How do you grip a greasy patch ringed with charges? This site on the GIY-YIG domain of UvrABC system protein C, from Haloquadratum walsbyi, sets hydrophobic side chains between a helix bearing arginines and a strand bearing aspartates. A binder, here a nanobody, has to cover the patch while accommodating both kinds of charge.

Target sequence: AEPGVYQFLEDNTVRYVGKALELRDRVRSYADPRSERIRQMVARADDIDIALTETETQALLLEANLIKRHQPRYNV

Starting nanobody: EVQLVESGGGLVKPGGSLRLSCAASGRISSGFYMAWFRQAPGKEREFVSAIKGSGNTYYADSVKGRFTISRDNAKNSLYLQMNSLRAEDTAVYYCAAVLVPLSIDDPDDWLYWGQGTLVTVSS

Here is the predicted structure of the unmutated complex.
């Protein structure tokens, strides 16, 4: 398991934040997105950052904090 | 369908220069990380260089100062300028891409691969 968070960016602005227990697999799935909203987000992104965490709980908390901080456009 | 096609390999004398290109097609967008790996006969694939969507670059210690990676997002193309070539640079060079790797130098973290282009550095 590789728990962690990921951020999709456009022009240095965080547009989407997510978390995963298996980060490698989750990020790879965005190469073939399931929804039009996510497809548009991925297509517009010009950068992607990741951060590994020690636990899934740490990833959840980090995701929540990043969503609060950046209020990313594509997060609900 | 995603495709990566390398070109520019060839025979070059030690101390010479060569420029590799990789044309990407399909669902590889400007946000993808792209990289060069190389594989000499009988050895495992070895990280050479990578570039992320924002333009930040990464280099193996063995090529720092001699190789320069760049990309042209408008052409969806990746380049490797190789200067001061040495015999130990002889290898098949592979273009690779992924949305983001967990470990930049781990070949298993890269999703898409080209067929490779041979670089031979020999007198």
């Amino acid at each position: 398991a590789e728990p962690g968070v990921y951020q999709f960016l456009e022009d240095n602005t965080v547009r989407y934040v997510g978390k995963a227990l298996e980060l490698r697999d989750r990020v790879r799935s965005y190469a073939d997105p399931r929804s039009e909203r996510i497809r548009q987000m991925v297509a517009r992104a010009d950068d992607i950052d990741i951060a590994l965490t020690e636990t899934e709980t740490q990833a959840l908390l980090l995701e929540a904090n990043l969503i609060k901080r950046h209020q990313p456009r594509y997060n609900v | 369908e995603v495709q990566l096609v390398e070109s520019g390999g060839g025979l070059v004398k030690p101390g010479g220069s060569l420029r590799l290109s990789c044309a990407a097609s399909g669902r590889i967008s400007s946000g993808f990380y792209m990289a060069w790996f190389r594989q000499a006969p009988g050895k495992e694939r070895e990280f050479v260089s990578a570039i992320k969507g924002s333009g930040n670059t990464y280099y193996a210690d063995s090529v720092k100062g001699r190789f320069t990676i760049s990309r042209d997002n408008a052409k969806n193309s990746l380049y490797l300028q190789m200067n001061s070539l040495r015999a130990e640079d002889t290898a098949v060079y592979y273009c690779a891409a992924v949305l983001v790797p967990l470990s930049i130098d781990d070949p298993d973290d890269w999703l898409y691969w080209g067929q490779g282009t041979l670089v031979t550095v020999s007198s």

All structures and binding effects here are computed, not measured. Numbering runs sequentially along each chain, without an antibody scheme, and edits are always to the binder.

## Step 1: Ser30Val, Leu99Ser and Val100Tyr

In the binder's CDR1 loop, Ser30 grazes target Ala45 and Asp46. In CDR3, Leu99 rests on target Tyr30, Ala31 and Ile48, and Val100 on target Val27, Ile48 and Ile50. Could Ser30Val, Leu99Ser and Val100Tyr weaken the interaction?

Prediction: Yes, they likely weaken it. No reliable pose emerges, so contacts cannot tell us which edit is responsible.

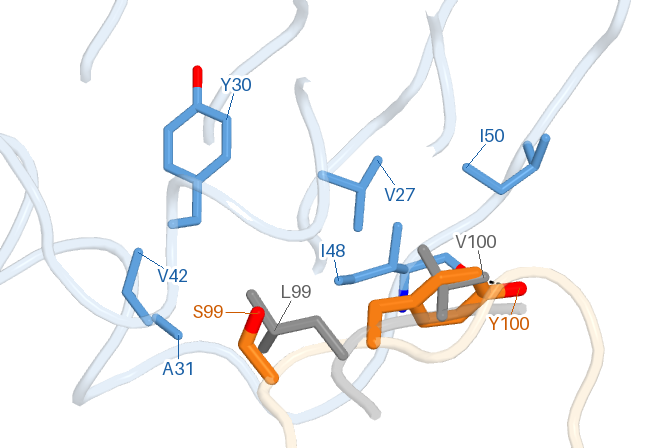
Leu99Ser and Val100Tyr near target Tyr30, Ile48 and Ile50, with old side chains gray, new ones orange and target residues blue. These views use one predicted model apiece and draw its polar contacts as dashes; the description keeps to bonds found in a majority of the models.

## Step 2: Leu102Phe

Leu102, in CDR3, lies against target Glu2, Leu23, Arg24 and Ile50. Say we introduce Leu102Phe: gain, loss or no real change in binding?

Prediction: Loss. The ring may fit poorly, though the complex is too uncertain to show how. The starting design stays.

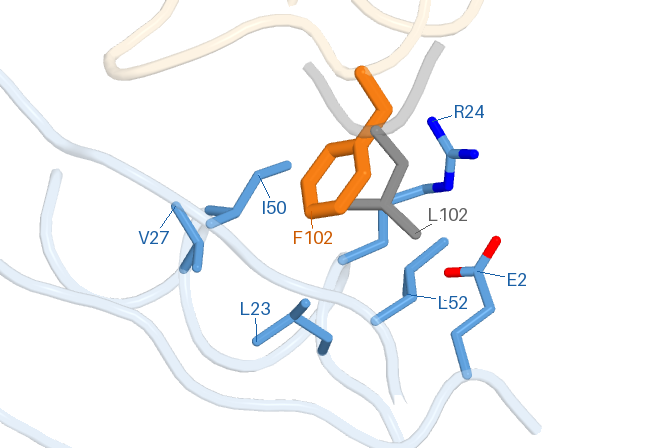
Leu102Phe among target Glu2, Leu23, Arg24 and Ile50.

## Step 3: Ser30Arg, Asp108Ser and Leu111Asp

Ser30 skims target Ala45 and Asp46. In CDR3, Asp108 hydrogen-bonds through its backbone to target Arg28, and Leu111 hardly reaches target Ala31. Is binding gained or reduced with Ser30Arg, Asp108Ser and Leu111Asp?

Prediction: Gained, and all three carry forward. Arg30 hydrogen-bonds to target Arg44's backbone and leans on target Asp46. Ser108 keeps the backbone bond, while Asp111 forms a salt bridge with target Arg28. Better charge matching may help, but no single edit can take the credit.

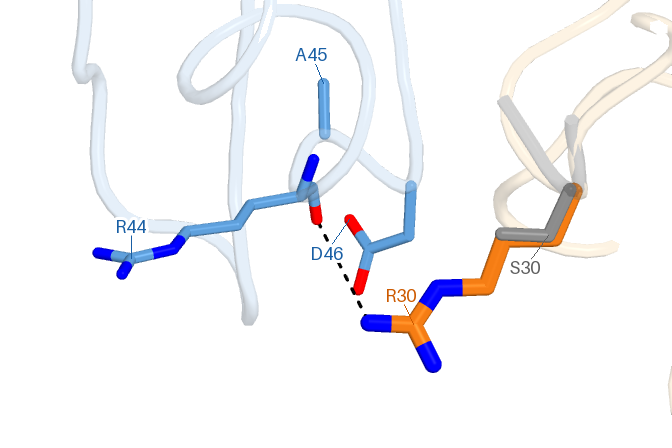
Ser30Arg beside target Arg44, Ala45 and Asp46.

## Step 4: Gly53Tyr

Gly53, in CDR2, brushes target Asp46 and Asp47. Would Gly53Tyr be a step backward?

Prediction: Yes, binding worsens. Tyrosine only grazes target Asp46. Binder Tyr33 loses its hydrogen bond to target Ile48's backbone, and binder Lys52 its salt bridge to target Asp49, suggesting that a side chain here unsettles the neighboring contacts.

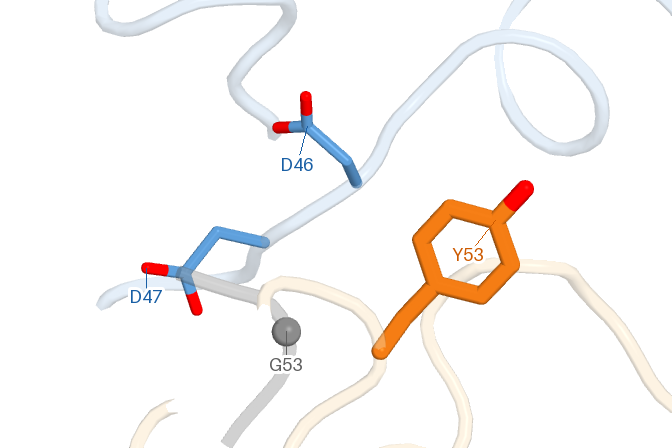
Gly53Tyr beside target Asp46 and Asp47.

## Step 5: Gly31Tyr, Val100Ile and Leu102Gln

Gly31, in CDR1, lightly touches target Ala45 through Ile48, while Val100 and Leu102 cover the patch around target Ile50. With Gly31Tyr, Val100Ile and Leu102Gln, is binding better than, worse than or the same as in the best design so far?

Prediction: Far worse. There is no dependable pose to inspect. A polar glutamine on a greasy surface is one suspect, but the edits cannot be separated.

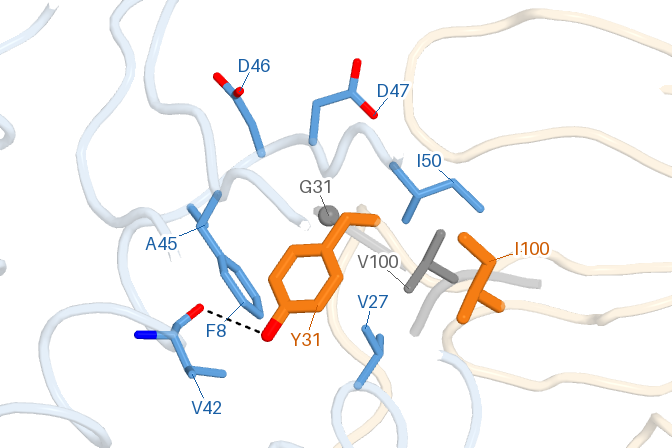
Gly31Tyr and Val100Ile near target Phe8, Val27, Asp46 and Ile50.

## Step 6: Asp111Gln

Asp111 sits against target Arg28 and pairs with its charge. Could Asp111Gln weaken the interaction?

Prediction: Probably, though with some doubt. Neutral glutamine still touches that arginine but has no salt bridge, and binder Tyr33 loses its bond to the target strand. Either loss might contribute.

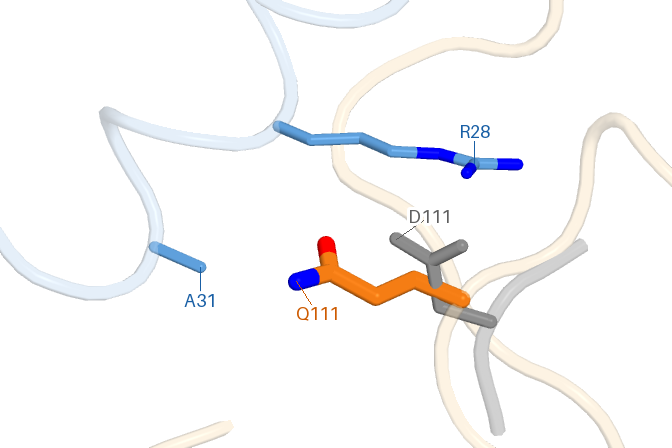
Asp111Gln beside target Arg28 and Ala31.

## Step 7: Val100Phe

Val100 nestles among target Val27, Ile48 and Ile50. Say we build in Val100Phe: gain, loss or no real change?

Prediction: A slight loss. Phenylalanine keeps target Val27 and Ile50 but leaves Ile48, and binder Tyr33 and Lys52 lose their bonds to target Ile48 and Asp49. The ring may be too bulky for close seating.

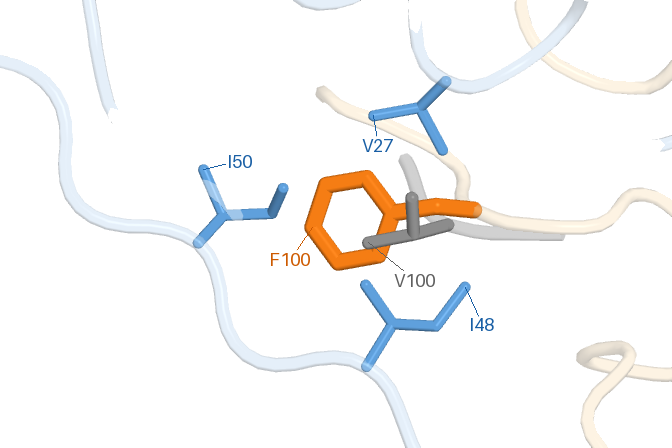
Val100Phe among target Val27, Ile48 and Ile50.

## Step 8: Asp111Glu

Asp111 reaches target Arg28 with a short acidic side chain, which Asp111Glu lengthens by one carbon. Is binding gained or reduced?

Prediction: Slightly reduced. Glutamate touches the arginine without forming the salt bridge, so that pairing seems to depend on geometry as well as charge.

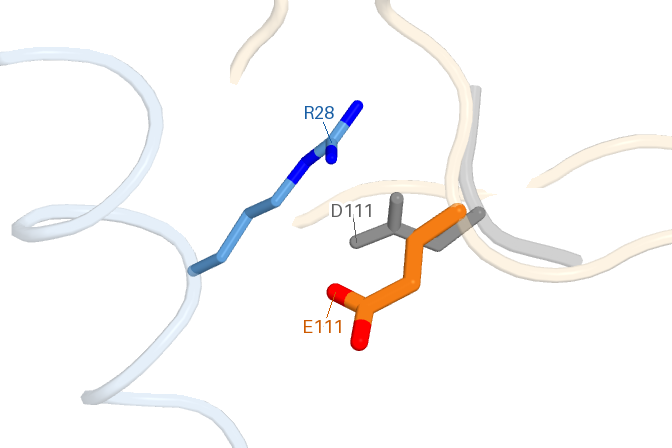
Asp111Glu beside target Arg28.

## Step 9: Leu102Tyr

Leu102 occupies the space by target Glu2, Leu23, Arg24 and Ile50. Would Leu102Tyr set this binder back?

Prediction: Yes, binding worsens. Tyrosine keeps those neighbors and adds hydrogen bonds to the backbone of target Leu23 and Arg24, but binder Tyr33 and Ser108 lose their own bonds to the target. Accommodating a ring apparently costs more than the new bonds repay.

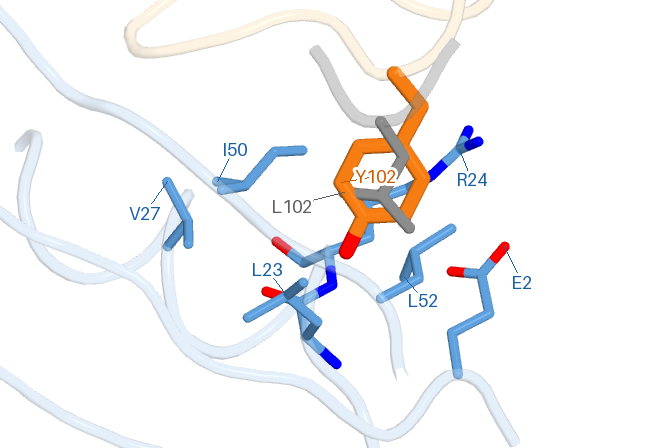
Leu102Tyr among target Glu2, Leu23, Arg24 and Ile50.

## Step 10: Arg27Phe, Arg30Trp and Tyr112Arg

In CDR1, Arg27 bonds to target Ala31's backbone and pairs with target Asp32, while Arg30 contacts target Arg44 and Asp46. Tyr112, in CDR3, grazes target Ala31. Do Arg27Phe, Arg30Trp and Tyr112Arg leave binding better, worse or the same?

Prediction: Worse. Phe27 settles on target Ala31, Pro33 and Val42, but Trp30 and Arg112 find no lasting partner. Removing positive charges near the target's aspartates may be part of the cost.

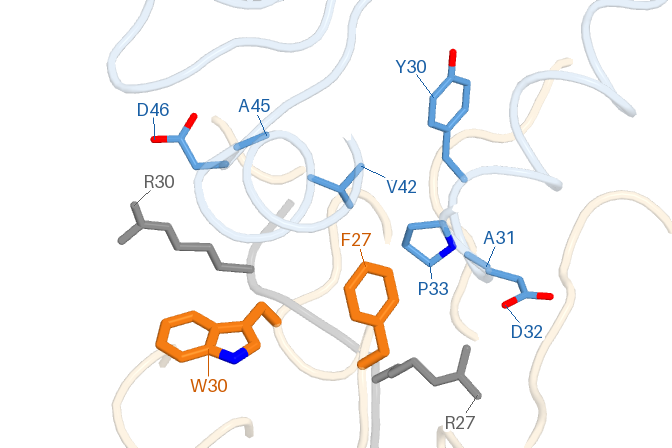
Arg27Phe and Arg30Trp near target Ala31, Asp32, Pro33 and Asp46.

## Step 11: Val100Tyr

Val100 still contacts target Val27, Ile48 and Ile50. Could Val100Tyr alone weaken the interaction?

Prediction: Yes, it likely does. Tyrosine keeps the isoleucines but loses target Val27. As with phenylalanine, the binder's bonds to target Ile48 and Asp49 disappear, again suggesting too much bulk.

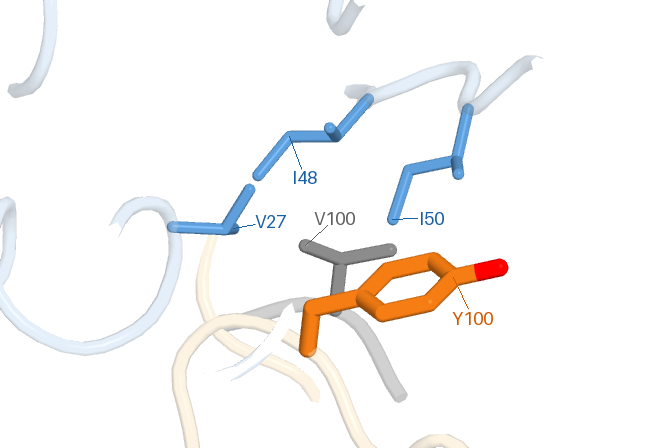
Val100Tyr among target Val27, Ile48 and Ile50.

## Step 12: Gly31Ile

Lacking a side chain, Gly31 only skims target Ala45 through Ile48. Say we make Gly31Ile: gain, loss or no real change?

Prediction: Gain, and the edit is kept. Isoleucine presses against target Phe8, Asp46, Asp47 and Ile48. It probably fills unused hydrophobic space, although binder Leu99 gives up target Phe8 and Ile48, and binder Leu102 leaves target Leu23.

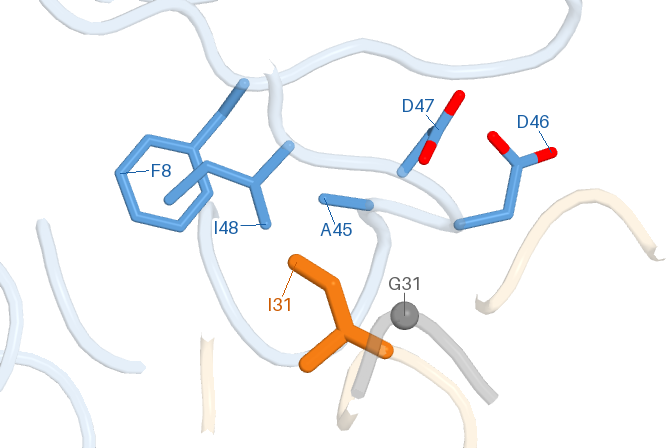
Gly31Ile beside target Phe8, Asp46, Asp47 and Ile48.

## Step 13: Asp111Leu

Asp111 retains its salt bridge with target Arg28, and Asp111Leu restores the original residue. Is binding gained or reduced?

Prediction: Neither; it is about unchanged. Leucine makes no stable contact, while binder Leu99 and Leu102 recover some packing. The bridge looks dispensable, at least with Ile31 present, so its loss alone may not explain the glutamine and glutamate results. Asp111 stays.

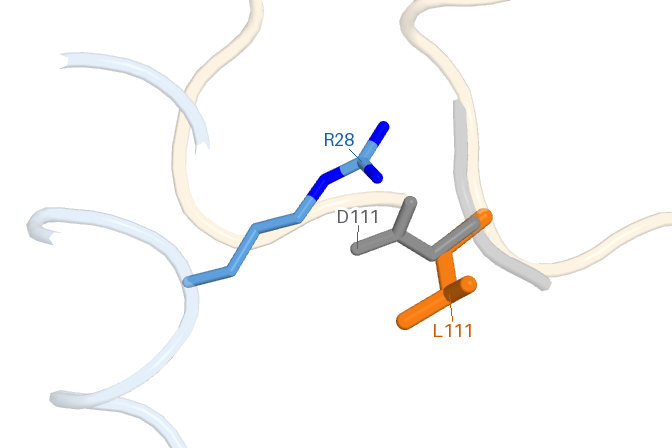
Asp111Leu beside target Arg28.

## Step 14: Gly53Ser

Gly53 lies just within reach of target Asp46 and Asp47. Would Gly53Ser be a step backward?

Prediction: Yes, binding worsens. Serine hydrogen-bonds to target Asp46's backbone, but binder Ile31 loses target Phe8, Asp47 and Ile48. With both small and large replacements faring poorly, this spot may need glycine's compactness or backbone freedom.

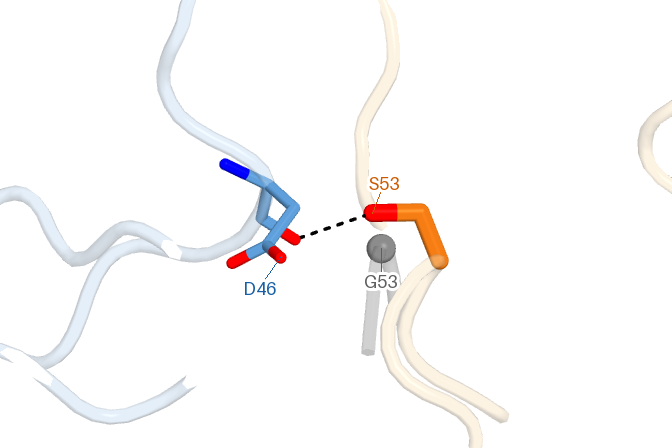
Gly53Ser beside target Asp46.

## Step 15: Arg30Lys

In the best design so far, Arg30 simply rests on target Asp46. Is the Arg30Lys variant better, worse or the same?

Prediction: About the same. Lysine makes the same contact, suggesting that either long, positive side chain serves. Arg30 stays.

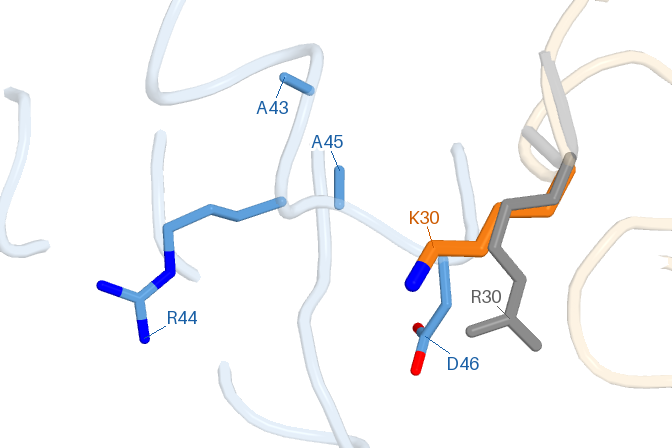
Arg30Lys near target Arg44, Ala45 and Asp46.

## Step 16: Lys52Arg

Lys52, in CDR2, forms salt bridges with target Asp47 and Asp49. Could Lys52Arg weaken the interaction?

Prediction: Unlikely; it should strengthen it, and the edit is kept. Arginine holds both bridges and adds a hydrogen bond to target Ile48's backbone. Its broad guanidinium group probably suits this strand, even though binder Ser54 loses its bond to target Asp47, and binder Arg27 its bridge to target Asp32.

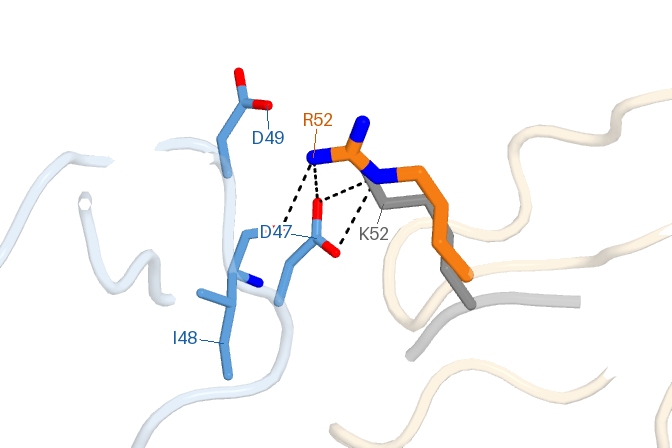
Lys52Arg beside target Asp47, Ile48 and Asp49.

## What this target wants

The best design overall carries Ser30Arg, Gly31Ile, Lys52Arg, Asp108Ser and Leu111Asp. It is predicted to bind far better than the start, with moderate confidence in the modelled interface.

Final sequence: EVQLVESGGGLVKPGGSLRLSCAASGRISRIFYMAWFRQAPGKEREFVSAIRGSGNTYYADSVKGRFTISRDNAKNSLYLQMNSLRAEDTAVYYCAAVLVPLSIDDPSDWDYWGQGTLVTVSS

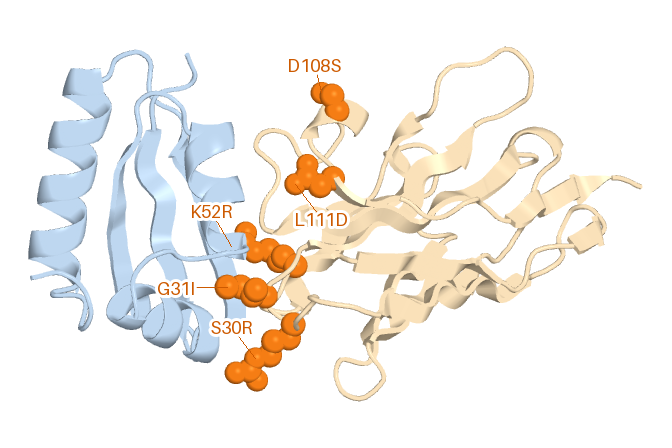
The final complex, with the target pale blue, the binder pale orange and side chains that differ from the start as orange spheres.

For the hydrophobic patch, the predictions favor branched aliphatic side chains: binder Ile31 against target Phe8 and Ile48, and binder Val100 and Leu102 around target Ile50. Binder Leu99 covers target Tyr30, though it is never edited alone.

Along the acidic strand, they favor arginine at binder position 52 to span target Asp47 and Asp49, with glycine at binder position 53. The binder's edges look more forgiving: position 30 accepts arginine or lysine, and position 111 does about as well with leucine as with aspartate, while glutamate is slightly worse and glutamine probably worse.

The predictions argue against aromatic rings at binder positions 100 and 102, and against side chains at 53. They also favor preserving binder Tyr33's hydrogen bond to target Ile48, which vanishes in many of the poorer designs. A new contact has to be weighed against the ones it displaces.